# Side-chain swaps in a nanobody directed at a Porticoccaceae DUF2750 protein

The surface covered by the starting nanobody combined a helical stretch, bearing acidic and aromatic side chains, with neighbouring hydrophobic residues from strands and loops. It belongs to a DUF2750 domain-containing protein from a Porticoccaceae bacterium. Nothing was measured: all structures and outcomes described here were computed.

Target sequence: MELLSDSFQENLDRLIVESLQLGCVWGLRDKSNNWAMVPSSLNNDIDVIPLWSAQKLASAVCNGQWNIYTPVAIDIEEFMDDWLPGMHSDLLLVGVNWNIDLQGEEIEPLDLLEEFEDELE

Starting nanobody (VHH): QVQLQESGGGLVQAGGSLTLSCAVSGLTSINDAYGWFRQAPGKEREFVAAIKGIVGLTYYTDSVKGRFTISRDNAKNTVFLQMNSLKPEDTAVYYCAAGEYNEYTDLYNEEDYDYWGQGTQVTVSS

In silico complex, binder last:
Amino acid sequence: MELLSDSFQENLDRLIVESLQLGCVWGLRDKSNNWAMVPSSLNNDIDVIPLWSAQKLASAVCNGQWNIYTPVAIDIEEFMDDWLPGMHSDLLLVGVNWNIDLQGEEIEPLDLLEEFEDELE
Amino acid sequence: QVQLQESGGGLVQAGGSLTLSCAVSGLTSINDAYGWFRQAPGKEREFVAAIKGIVGLTYYTDSVKGRFTISRDNAKNTVFLQMNSLKPEDTAVYYCAAGEYNEYTDLYNEEDYDYWGQGTQVTVSS
Repeated sequence: MELLSDSFQENLDRLIVESLQLGCVWGLRDKSNNWAMVPSSLNNDIDVIPLWSAQKLASAVCNGQWNIYTPVAIDIEEFMDDWLPGMHSDLLLVGVNWNIDLQGEEIEPLDLLEEFEDELE
Repeated sequence: QVQLQESGGGLVQAGGSLTLSCAVSGLTSINDAYGWFRQAPGKEREFVAAIKGIVGLTYYTDSVKGRFTISRDNAKNTVFLQMNSLKPEDTAVYYCAAGEYNEYTDLYNEEDYDYWGQGTQVTVSS
């Protein structure tokens, strides 16, 4: 298993490339089917949904206060076609491959969609 | 045409649980919002809970937070309200509501929902 980088750009590139290769992205869901989300570090009025390129990366944060969450895969085509546009409409951000301390970059859903589309060219 | 049909109401003892269901037809799933409202005898209809969008963002009135859970099964086009730790104050007719939303929609305001069910009675005895 390859560890996450200290470079946010490398972790973003990994999210894009690995999720396309594996066919999904990973989020965290509790028993009530709510997705994990936290206030943005840049704007407390906006929530961030952290997502990971691999199940093991998502599983690594499921401890302590976050032991109520389980990794759940989102199909990559559903993610690009439905999730990213819908998250944009709901004023949500994507957390990009956050580390075990829940630290990492936040990206606008449509900017992330553009990155996915650029990779597929 | 959009149709909503509630079910699952009934009589339950205080401290008990009920699950309400709302069968929905005629709406898309991307920019749809669904709400539960309730009207107690002699009172105005009030917001209880809502769920919106592909992510399923949820909202609750303070008096039910932690006791009620709204959820959705897109495959069955059904919205649920799980009601736990019921109190006599929860006695009301419960209505399912639906509509499309945008950045200006107030999910707490019944006027922002275009479609409504007939209501189902929930009675909590002490």

Numbering runs sequentially along each chain rather than following an antibody scheme. In the starting model, binder CDR2 supplied most of the interface. Its I54 lay against target D82, W83 and G86, V55 against I49, W83 and L92, and L57 against M37 and D90. Target D90 also formed a salt bridge with binder K52 and a hydrogen bond with Y101 of CDR3.

## Candidate 1: I54V

The I54V variant was predicted to be a worse binder than the starting design. Isoleucine had rested on the target helix at D82, W83 and G86, and valine, one carbon shorter, may have covered it less well. The variant could not be placed reliably on the target.

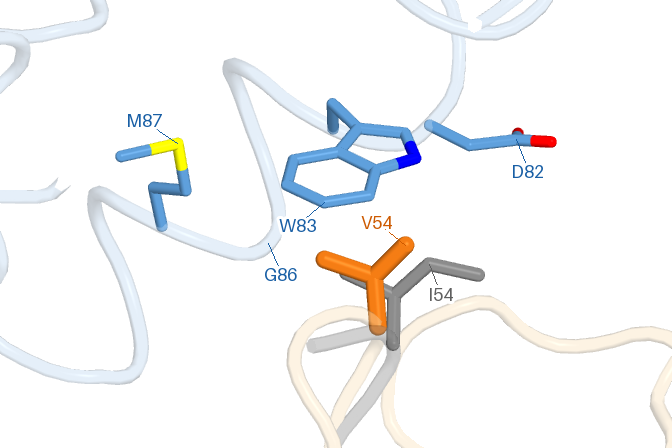
Binder swap I54V beside target D82, W83, G86 and M87, with the old side chain gray, the new one orange and target residues blue. The close-ups each come from a single predicted structure, whose polar contacts are dashed; some don't hold up in repeat predictions, and the text doesn't count them.

## Candidate 2: E103P

With E103P, predicted binding fell sharply. This CDR3 glutamate had made no steady contact with the target, and the variant had no dependable pose, so contacts did not explain the loss. Proline restricts the backbone and may have altered the loop's shape.

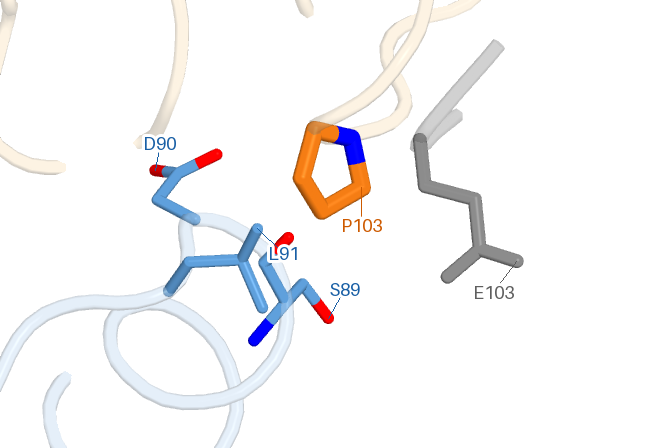
E103P superposed on the earlier pose, near target S89, D90 and L91.

## Candidate 3: G53R/V55R/L57F/T58L

Following G53R/V55R/L57F/T58L, the modelled complex was far less stable. All four swaps enlarged CDR2 residues, and no convincing pose emerged. Arginine at 55 brought charge to a position that had faced hydrophobic target I49, W83 and L92, a plausible mismatch, although no swap was tested alone.

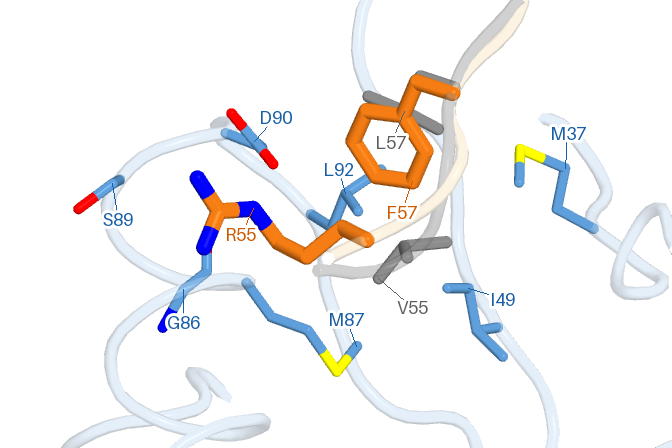
V55R and L57F superposed on the earlier pose, among target M37, I49, D90 and L92.

## Candidate 4: V55L

The V55L variant was expected to bind far more weakly than the starting design, and its placement was uncertain. Leucine kept the hydrophobic character but added length and moved the branch point. As with arginine, a larger side chain may not have fitted among target I49, W83 and L92.

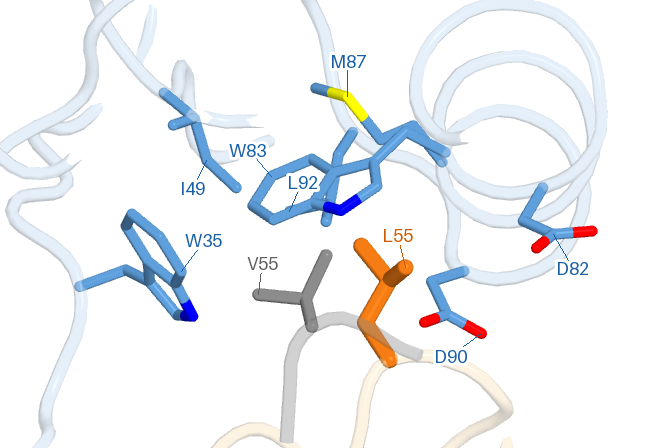
V55L with target W35, I49, W83 and L92.

## Candidate 5: I30F/N31K/I54W/Y101L

With I30F/N31K/I54W/Y101L, predicted binding stayed about level, so the starting design was retained. The pose shifted, while CDR1 residues 30 and 31 still only grazed the target. Binder W54 covered the same helical patch as isoleucine, showing that a large ring could be accommodated there.

Binder L101 still lay against target D90 but lacked the tyrosine's hydrogen bond, and L57 lost contact with D90. In exchange, the backbones of W54 and V55 hydrogen-bonded to D90, K52 bonded to its backbone, and V55 reached target M87. Gains and losses may have cancelled.

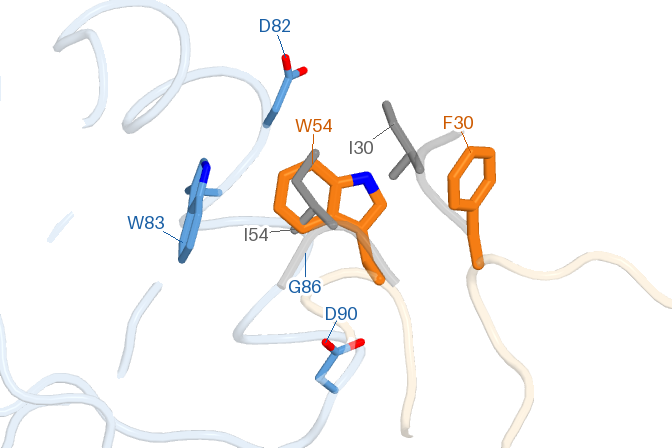
I54W and I30F with target D82, W83, G86 and D90.

## Candidate 6: I54V/T58P/N102D/D112E

Following I54V/T58P/N102D/D112E, the predicted complex was less stable, with no reliable pose. Binder T58 had only brushed target N34, and N102 and D112 had held no steady contact. Proline could have distorted CDR2, but I54V had already been unfavourable alone, so the other swaps were not necessarily harmful.

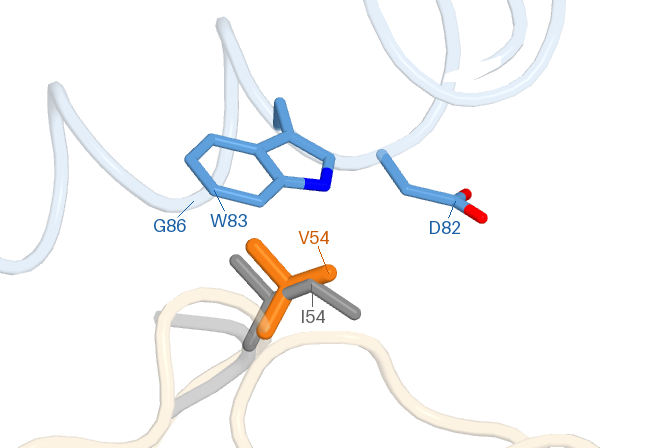
I54V against target D82, W83 and G86.

## Candidate 7: N31D

The N31D variant was a worse predicted binder than the starting design and lacked a trustworthy pose. The CDR1 asparagine had scarcely touched target S89. Repulsion between the new carboxylate and nearby target D90 was possible, but so slight a contact offered little evidence.

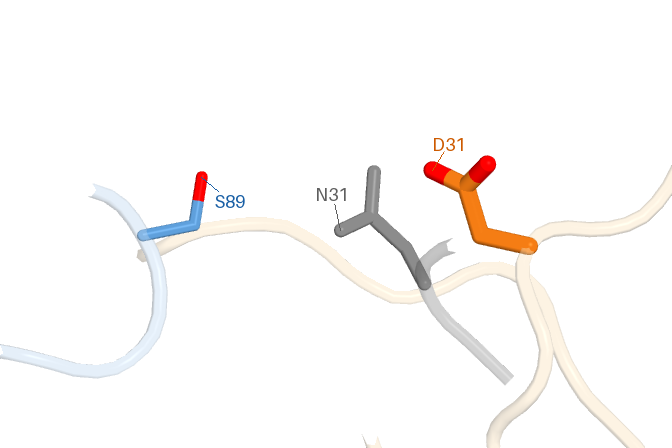
N31D beside target S89.

## Candidate 8: I54V/T58V/Y101N/N102D

With I54V/T58V/Y101N/N102D, predicted binding rose greatly, and this became the best design so far. Where threonine had only brushed target N34, binder V58 packed against both N33 and N34. Replacing a hydroxyl with a methyl plausibly let it sit closer to that loop. Nearby, the V55 backbone hydrogen-bonded to target W35, framework Y60 bonded to the backbone of target S32, and framework T69 rested on S32.

Some contacts were given up. Binder V54 kept target D82 and G86 but not W83, V55 left I49, and L57 left D90. Neither N101 nor D102 engaged the target steadily. The wider grip on the target loop probably outweighed these losses, but no single swap could be credited. Notably, I54V had been unfavourable alone and when combined with N102D in candidate 6.

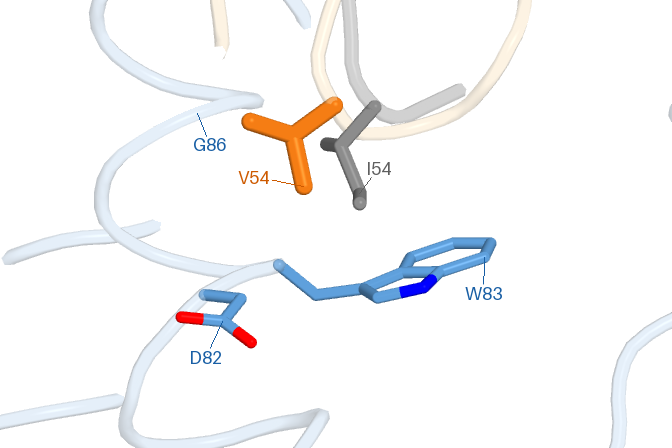
I54V with target D82, W83 and G86.

## Candidate 9: G53D/V54E/G56L/L57S

Following G53D/V54E/G56L/L57S, the modelled complex was far less stable than that of candidate 8, and no pose was convincing. The swaps introduced acids at positions that had lain near target D90 and D82. They also added bulk at G56, beside target R29, N33 and W35, and removed the leucine covering M37 and L92. Repulsion, crowding or lost packing could each have contributed.

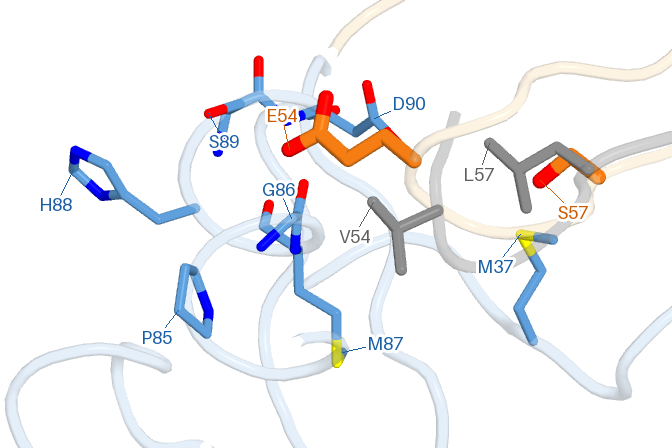
V54E and L57S superposed on the earlier pose, near target M37, G86, M87 and D90.

## Candidate 10: E103P

Made on candidate 8, the E103P variant was a better predicted binder and became the best design so far. Glutamate had made no steady contact, whereas the proline ring packed against target L91, a suitable nonpolar partner. The same swap had been strongly unfavourable in the starting design. The intervening swaps, including those at adjacent positions 101 and 102, may have positioned CDR3 to accept it.

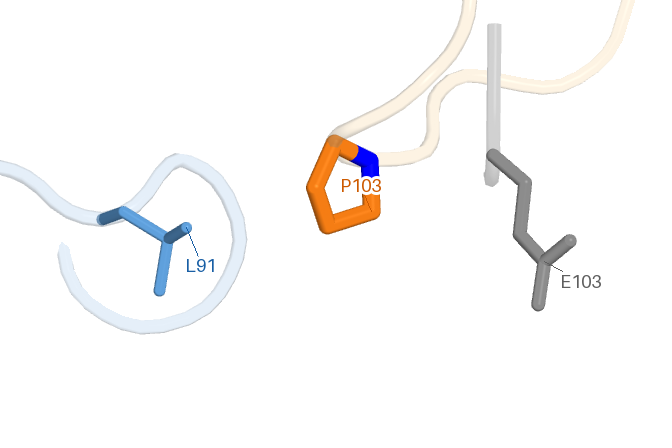
E103P beside target L91, with the previous binder superposed on the new pose.

## Candidate 11: V58I

With V58I, predicted binding dropped steeply relative to candidate 10. Isoleucine kept the contact with target N33 but lost that with N34. Its extra carbon may have prevented close seating against the loop, suggesting that size mattered as well as hydrophobicity.

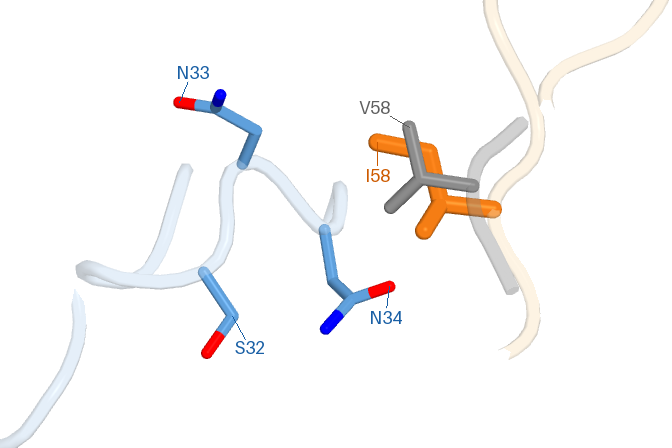
V58I against target S32, N33 and N34.

## Candidate 12: I30K/L57D/E100P/E110Q

Following I30K/L57D/E100P/E110Q, the computed complex was much less stable and its arrangement uncertain. Binder I30 had packed on target D82 and L57 on M37 and L92, while neither glutamate had made steady contact. An aspartate on that hydrophobic patch, close to target D90, was a likely liability, though its effect was not isolated.

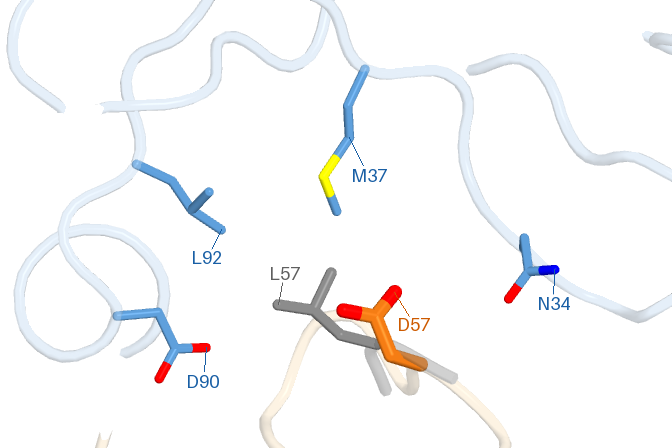
L57D with target N34, M37, D90 and L92.

## Candidate 13: L57M

The L57M variant was predicted to bind far worse than the best design so far. Methionine still touched target M37 but no longer L92. Leucine's branched tip apparently spanned the two in a way that a flexible, unbranched chain did not.

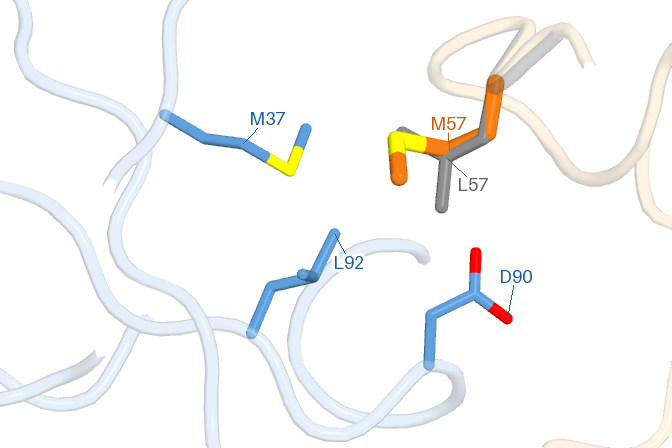
L57M with target M37, D90 and L92.

## Candidate 14: V58D

With V58D, expected binding fell sharply, and the variant could not be placed with confidence. Valine had packed against target N33 and N34. Aspartate is similar in size, but shielding its charge from water at this close contact would probably be costly.

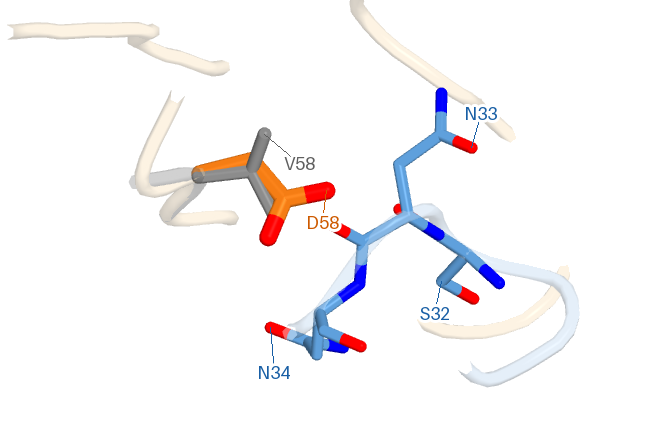
V58D superposed on the earlier pose, beside target S32, N33 and N34.

## Candidate 15: N31D/V54N/L57M/V58L

Following N31D/V54N/L57M/V58L, the predicted complex was far less stable, with no dependable pose. N31D and L57M had each been unfavourable alone. In addition, V54N made polar a residue that by then packed on target D82, W83 and G86, and V58L enlarged the side chain facing N33 and N34. Their separate contributions were unresolved.

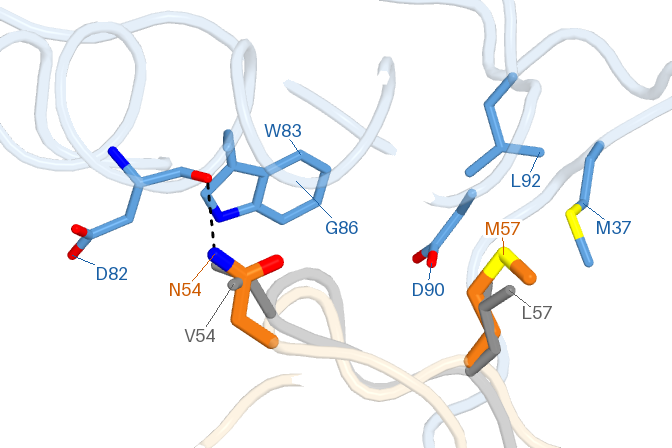
L57M and V54N with target M37, D82, W83, G86, D90 and L92.

## The final design and what the predictions favoured

Candidate 10 was the best overall, carrying I54V/T58V/Y101N/N102D/E103P. It had a confidently modelled interface and was predicted to bind far better than the starting design.

Final sequence: QVQLQESGGGLVQAGGSLTLSCAVSGLTSINDAYGWFRQAPGKEREFVAAIKGVVGLVYYTDSVKGRFTISRDNAKNTVFLQMNSLKPEDTAVYYCAAGENDPYTDLYNEEDYDYWGQGTQVTVSS

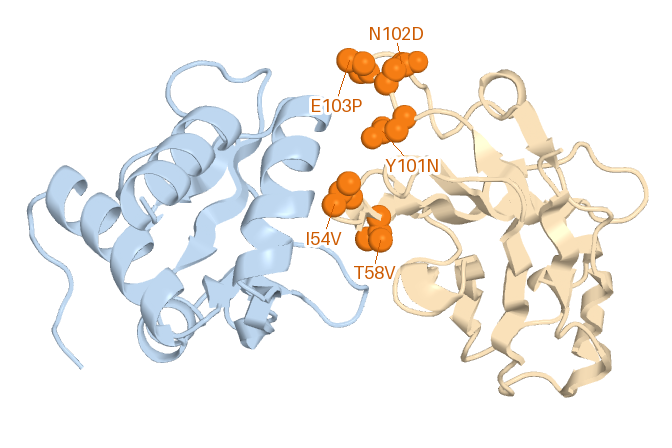
The final complex, with the target pale blue, the binder pale orange and side chains that differ from the start as orange spheres.

The predictions favoured a closely fitted, nonpolar CDR2. Binder V55 lay on target W35 and W83, L57 spanned M37 and L92, and V58 sat against N33 and N34. Position 54 covered target D82, W83 and G86 and was more permissive, with isoleucine, valine or tryptophan serving in different backgrounds.

Around this core, binder I30 packed on target D82 and P103 on L91, while N101 hydrogen-bonded to D90 in the final model. The framework held the target loop, with Y60 and T69 at S32 and the I70 backbone hydrogen-bonded to N33.

The models disfavoured enlarging V55 or V58, replacing L57 and placing aspartate at 31. Every candidate that added charge to CDR2 also fared poorly. Valine at 54 and proline at 103 were favoured only alongside the other retained swaps, so neither should be assumed to help alone.